Student: The target is a rhodanese-related sulfurtransferase from Actinomycetes. Its site mixes greasy side chains, polar loop backbone and charged groups, so a binder has to cover the nonpolar parts without leaving polar groups stranded from water. How does a nanobody manage that?

The target sequence is: MKVLRGLVTRVPAAEPEAAVARLSERFRFETDCADVASDLSHGVTGFVVVDARSPEKYAAGHVPGALNLPTRSITAESTGHLDRAAMYVTYCDGPHCNGSTKSALRLAELGFRVKEMLGGFHFWTLDGHPVE

The starting nanobody is: QVQLVESGGGMVQPGGSLRLSCAASGFTFSKSTMSWVRRAPGKGPEWVSTIISGWNAASYAESVEGRFTISRDNAKNTLYLQMNSLKPEDTALYYCAKTVGAGVVAPVEYWGQGTQVTVSS

This is the structural model for those sequences.
């Protein structure tokens, strides 16, 4: 005898239109290590990678070209020189920490356009991308 | 201690070429983002070009794109700027910089002494 429904199937999937709407929104808030690495390797401009980790972790290794802006360092004064037309892509150590979200939120509150890089520095290095 | 020493500047006629060099020491050059920044007479600093570590990925200010090429030789700890089709407006003191991040707004962590480029009309 089988369970009437499995753990995956007992809640039906959303209708295709609703799934398109919800999943499309994710791309407006998130990007991933592969896309960031691809764009950096091709010299794509218009975005700035932001390391939300401590200065010590940044110094030990970070995404090439990233700025170090831990949440506590993000103020109107400390960001007054930043290009407001650019997109700022934040990351922290990995999926287990919310420093990326905190820094992205602070930047967005100051009027900057932001996304978060999924996987953080952990998956950046696990995928074998270059480190500075 | 970190040192950045620029060379290769000089006087050149419009349309000419120069190659700037920057000898680096005191840090892990191969893992560093490096930039060229210039200061024209009476003007503030202007970002020229950045090369990040890893890939040979470079970016350029619009005013120099297509004419200037940044490159690096990690075995020699040397940054280069090849400047072609030089114009009088390229006249400036050119600095090698180790920057935190890339692009126009990147903070400069260390500066060199600069090398003068003069394009006489």
């Amino acid at each position: 005898m089988k369970v009437l429904r499995g753990l995956v199937t007992r809640v039906p999937a959303a209708e295709p239109e609703a799934a398109v709407a919800r999943l499309s929104e994710r791309f407006r808030f998130e990007t991933d290590c592969a896309d960031v690495a691809s764009d950096l390797s091709h010299g794509v401009t218009g975005f700035v990678v932001v390391d939300a980790r401590s200065p010590e972790k940044y110094a030990a290794g970070h995404v090439p070209g990233a700025l170090n802006l831990p949440t506590r360092s993000i103020t109107a004064e400390s960001t007054g020189h930043l290009d407001r037309a650019a997109m700022y892509v934040t990351y922290c150590d990995g999926p287990h920490c919310n420093g990326s979200t905190k820094s992205a939120l602070r930047l967005a509150e100051l009027g900057f356009r932001v996304k978060e890089m999924l996987g953080g520095f952990h998956f950046w290095t696990l995928d074998g991308h270059p480190v500075e | 201690q970190v040192q950045l020493v620029e060379s290769g500047g000089g006087m050149v006629q419009p349309g000419g070429s120069l190659r700037l060099s920057c000898a680096a020491s005191g840090f892990t050059f191969s893992k560093s983002t490096m930039s060229w920044v210039r200061r024209a007479p009476g003007k503030g600093p202007e970002w020229v070009s950045t090369i990040i570590s890893g890939w040979n990925a470079a970016s350029y200010a619009e005013s120099v794109e297509g004419r200037f090429t940044i490159s690096r030789d990690n075995a020699k700890n040397t940054l280069y700027l090849q400047m072609n089709s030089l114009k009088p407006e390229d006249t400036a003191l050119y600095y090698c910089a180790k920057t935190v991040g890339a692009g126009v707004v990147a903070p400069v962590e260390y500066w060199g002494q600069g090398t003068q480029v003069t394009v006489s009309s």

Tutor: We can compare a series of variants, each against the best design so far, which we call the reference. All structures and outcomes here come from computation, not from experimental measurement. Residues are numbered sequentially along each chain, with no antibody numbering scheme.

Student: Would T33E, in the binder's CDR1, hurt how it sticks to the target?

Tutor: Yes, it's predicted to hurt. T33 hydrogen bonds to the target's E132, and with glutamate there the binder has no reliable placement. Replacing a hydroxyl with a carboxylate probably sets negative charges against each other.

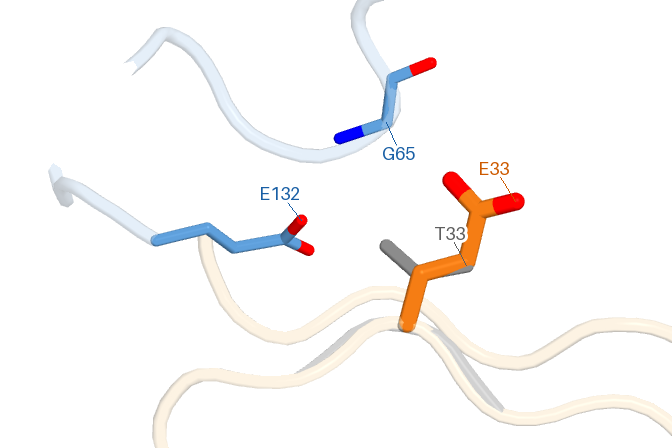
T33E is laid onto the earlier design's pose near target G65 and E132, with the old side chain gray, the new one orange and target residues blue. Only one of the repeated predictions is pictured each time, with dashes for its possible hydrogen bonds; the description keeps to bonds found in a majority of the models.

Student: Evaluate the effect of W55T, in CDR2, on predicted affinity.

Tutor: Predicted affinity decreases. W55 rests against the target's helical residues A37, L40, S41 and W124, along with P130 in a loop. Threonine is probably too small to cover this largely nonpolar patch, and the binding mode becomes uncertain.

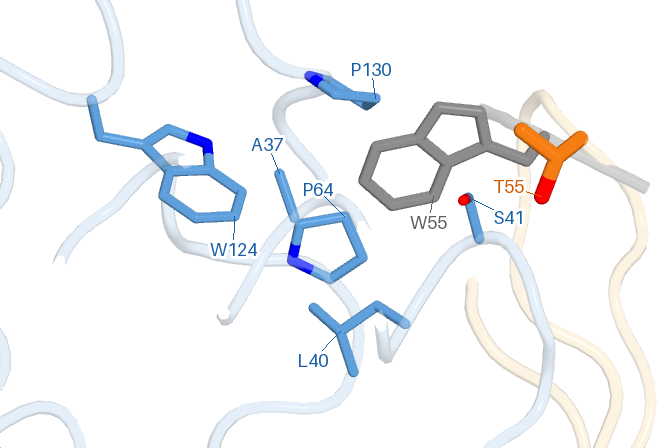
W55T is shown with target A37, L40, S41, P64, W124 and P130.

Student: How does binding shift, if at all, with S53H in CDR2?

Tutor: It's expected to shift downward. S53 lies against the target's E132 and hydrogen bonds to it through backbone and side chain. Histidine puts a ring where a small hydroxyl sits, possibly crowding the spot, and no convincing complex emerges.

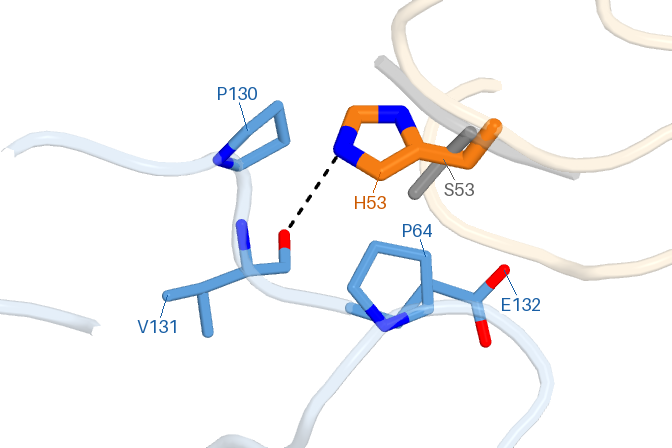
S53H is shown with target P64, P130, V131 and E132.

Student: Would A57H, also in CDR2, weaken the binder's hold?

Tutor: Yes, the prediction is a weaker hold. The methyl group of A57 touches the target's S41, while the histidine variant has no dependable docking position. There may be too little room for a ring beside that helix.

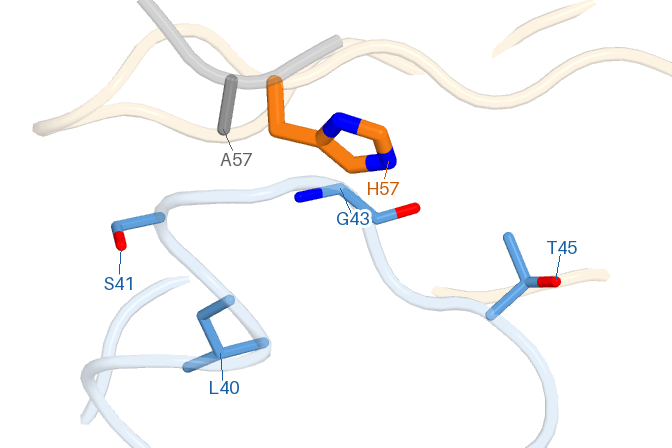
A57H is shown with target L40, S41, G43 and T45.

Student: What does K31F, in CDR1, do to affinity?

Tutor: Computed affinity decreases. K31 lies against the target's E132, where a positive charge plausibly complements the acid. Phenylalanine offers no such charge, which may be why this variant's placement is doubtful.

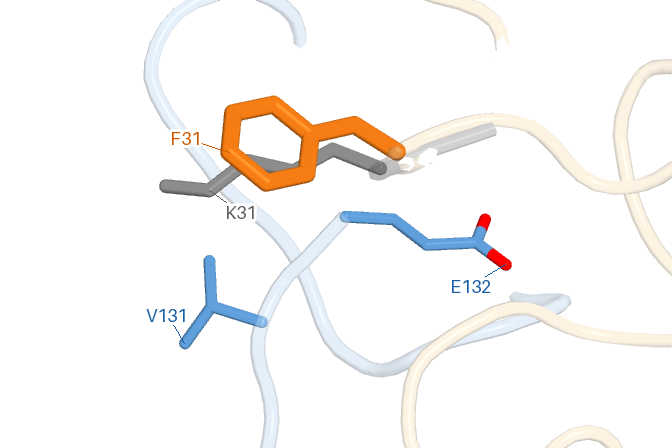
K31F is shown with target V131 and E132.

Student: Can you tell me which way binding moves, if any, with S53K?

Tutor: It moves downward in the prediction. Lysine could in principle pair with the target's E132, but no trustworthy arrangement replaces the serine's hydrogen bonds. As with histidine, size seems to be the difficulty, even with a suitable charge.

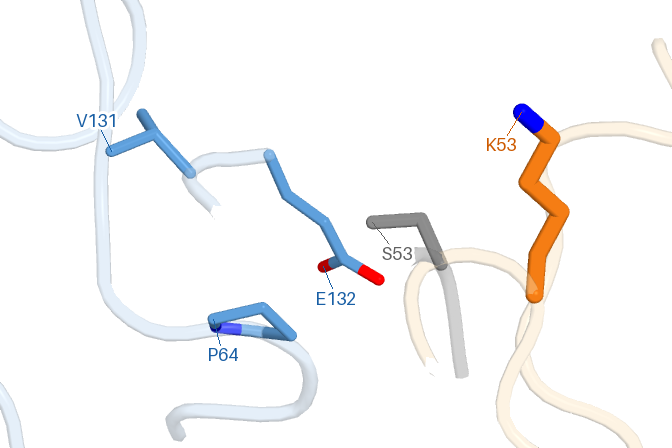
S53K is shown with target P64, V131 and E132.

Student: Would A57Q hurt binding?

Tutor: Yes, it's expected to. The alanine's contact with the target's S41 gives way to a poorly defined complex. Glutamine is more flexible than histidine, yet also ranks below alanine, suggesting that this spot dislikes larger polar side chains.

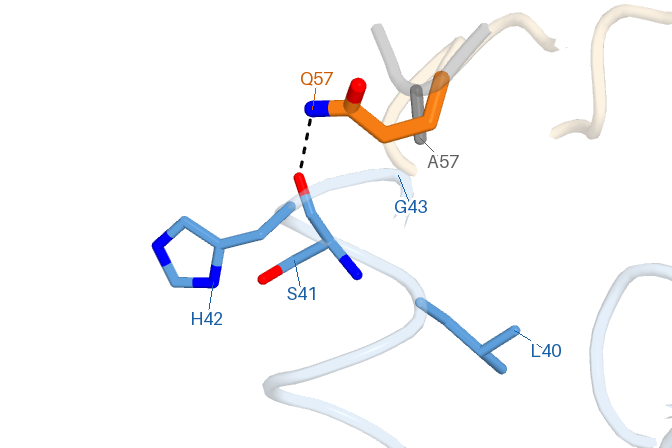
A57Q is shown with target L40, S41, H42 and G43.

Student: Assess the effect of T33V on affinity.

Tutor: Modelled affinity decreases, and the binder's position is no longer clear. Valine is nearly the shape of threonine but has a methyl in place of the hydroxyl. That points to the hydrogen bond with the target's E132 as the useful feature.

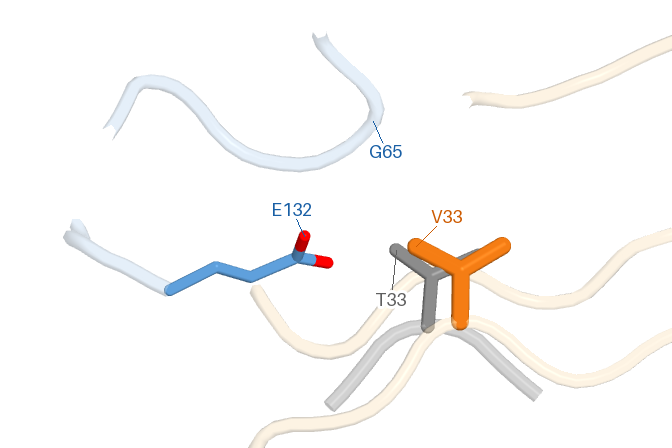
T33V is shown with target G65 and E132.

Student: Does binding shift with S53A?

Tutor: It's predicted to shift downward. Alanine cannot make the serine's side-chain hydrogen bond to the target's E132, and the variant cannot be placed with assurance. Added bulk can't explain this result, so losing the hydroxyl apparently costs something that alanine doesn't repay.

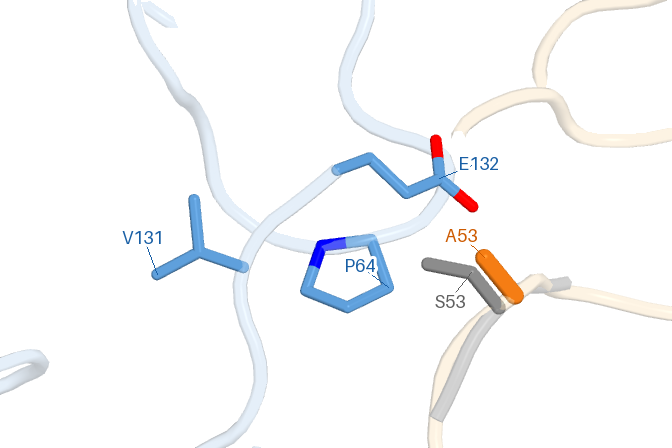
S53A is shown with target P64, V131 and E132.

Student: Would T33L make the binder stick less well?

Tutor: Yes, that is the prediction, and the bound arrangement is again uncertain. Like valine and charged glutamate, leucine cannot donate a hydrogen bond to the target's E132. That shared lack could account for all three results.

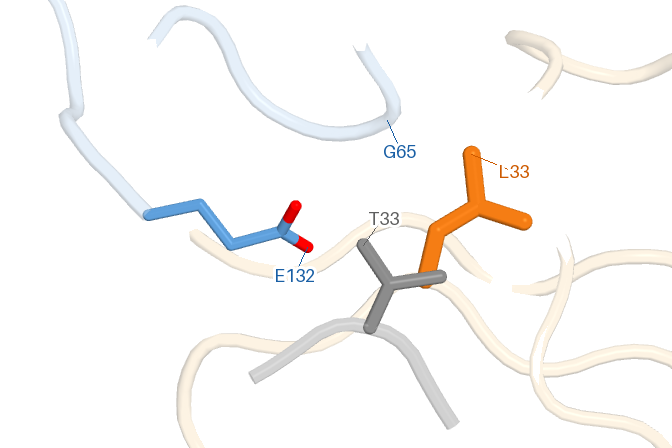
T33L is shown with target G65 and E132.

Student: Evaluate V100A, in CDR3, for its effect on affinity.

Tutor: Predicted affinity increases, and this variant becomes the reference. Both valine and alanine only graze the target's Y58, A66 and L67. The gains appear nearby, where binder A102 now rests against target G65 and binder V105 against target L67. A smaller side chain may let the CDR3 loop settle closer.

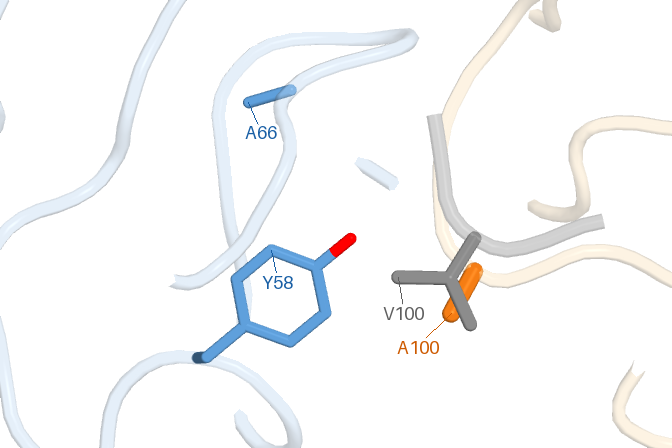
V100A is shown with target Y58 and A66.

Student: With V100A carried forward, how does binding shift, if at all, with S53G?

Tutor: It shifts upward in the prediction, so S53G joins V100A in the reference. Glycine gives up the serine's hydrogen bonds to target E132 and merely brushes target P64, but the binder repositions. Its T33 now touches target G65, hydrogen bonds to that residue's backbone, and adds a backbone hydrogen bond to E132. In exchange, binder A102 loses its backbone hydrogen bond and packing with G65, and binder V105 leaves target L67.

Glycine's missing side chain, or its backbone freedom, probably permits a fit that alanine, histidine and lysine cannot reach.

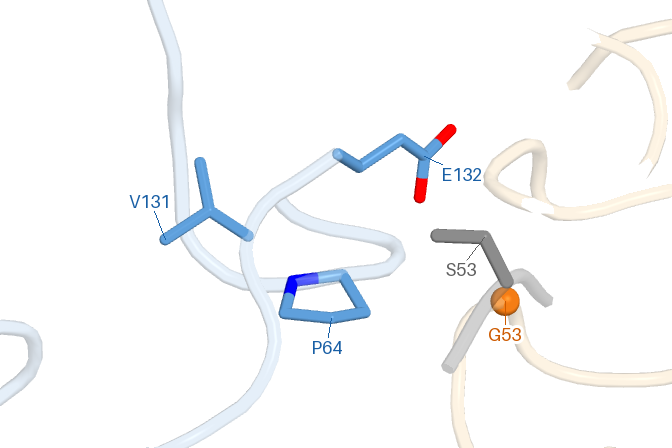
S53G is shown with target P64, V131 and E132.

Student: On this reference, would A57H hurt binding?

Tutor: Yes, it's predicted to hurt a great deal. A57 now touches both S41 and H42 of the target, and histidine again leaves the complex unresolved. The repositioning seems to open no room for a larger residue.

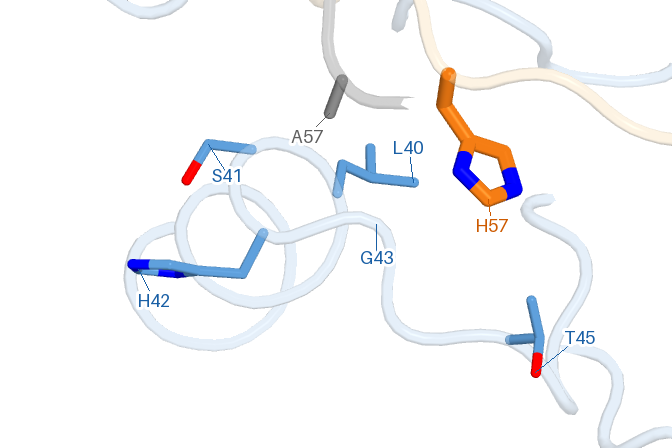
A57H is shown with target L40, S41, H42, G43 and T45.

Student: What is the effect of P107Q, in CDR3, on affinity?

Tutor: There is no discernible effect on computed affinity, so the reference keeps proline. P107 has no consistent target contact in this reference, whereas glutamine reaches target L67. Binder G101 gains a backbone hydrogen bond with target A66, and binder V105 meets target V48 and L82. However, binder S59 and V104 lose their respective contacts with target G43 and V48. The gains and losses appear to cancel.

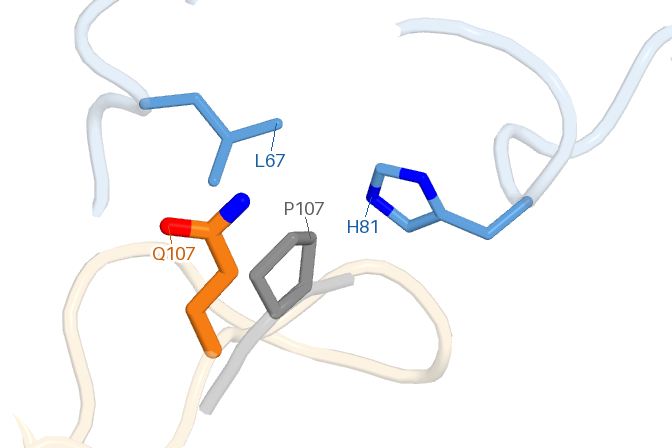
P107Q is shown with target L67 and H81.

Student: Which way, if any, does W55L move binding?

Tutor: Predicted binding moves sharply downward. In the reference, W55 spans the target's A37, L40, S41, P64, W124 and P130, while the leucine variant finds no credible seat. Being hydrophobic seems insufficient here, perhaps because a branched chain cannot stand in for a broad, flat ring.

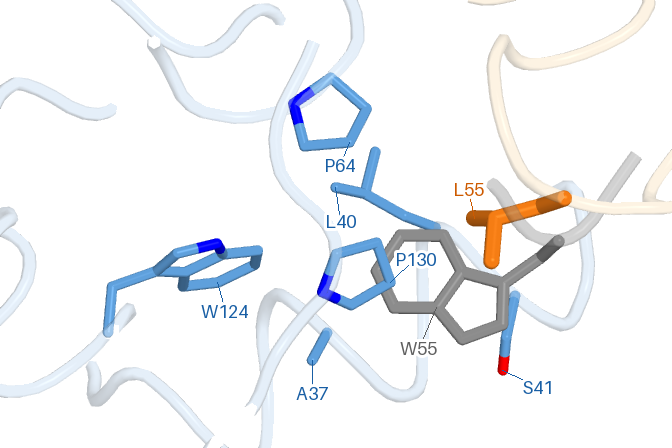
W55L is shown with target A37, L40, S41, P64, W124 and P130.

Student: Would W55F hurt how the binder sticks?

Tutor: No, it's actually predicted to help, and the substitution is carried into the reference. Phenylalanine touches the same target residues as tryptophan. Elsewhere, binder A106 gains a contact with target H81, and binder I52 loses its contact with target L40. Taken with threonine and leucine, this suggests that the patch prefers an aromatic ring. The smaller ring may fit more easily, though the contacts alone don't explain its advantage.

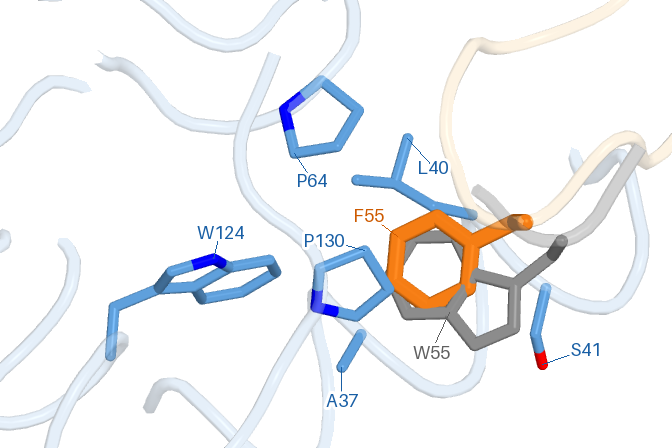
W55F is shown with target A37, L40, S41, P64, W124 and P130.

Student: Evaluate the effect of G54F, in CDR2, on affinity.

Tutor: Modelled affinity falls steeply, and the reference stands. G54 only skims the target's P130, yet phenylalanine there leaves no well-defined complex. The ring may collide with its surroundings, or the loop may need a backbone shape that glycine adopts easily.

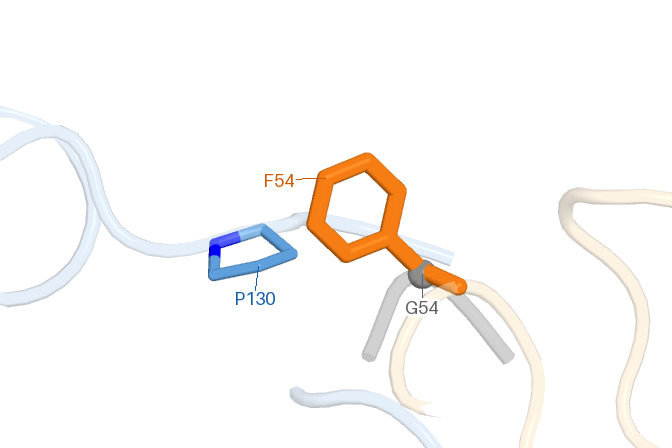
G54F is shown with target P130.

Student: Which design ranks best overall?

Tutor: The one carrying V100A, S53G and W55F. It ranks far above the start in the predictions, although its modelled interface is only moderately confident.

Its sequence is: QVQLVESGGGMVQPGGSLRLSCAASGFTFSKSTMSWVRRAPGKGPEWVSTIIGGFNAASYAESVEGRFTISRDNAKNTLYLQMNSLKPEDTALYYCAKTAGAGVVAPVEYWGQGTQVTVSS

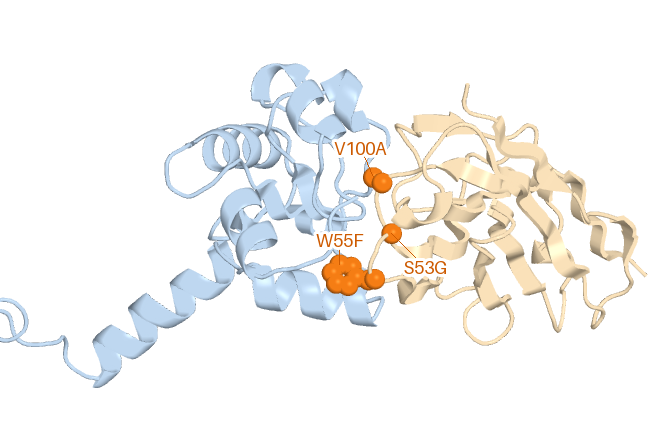
The whole final complex is shown with the target pale blue, the binder pale orange and the side chains that differ from the start as orange spheres.

Student: So what does this target want from a binder?

Tutor: The predictions favor an aromatic ring at binder position 55, with phenylalanine the best of those tried, over the target patch around L40, P64, W124 and P130. They also favor threonine at binder position 33, hydrogen bonding to target E132 and the backbone of G65, and lysine over phenylalanine at 31.

Around those anchors, they favor small binder residues: glycine at 53 and 54, and alanine at 57 and 100. CDR3 completes the modelled interface, with G101 bonding backbone to backbone with target G65, A100 and P107 against target L67, V104 against target V48, and A106 against target H81.

The predictions argue against removing the hydroxyl at 33, giving up the ring at 55, or putting bulky side chains at 53, 54 or 57.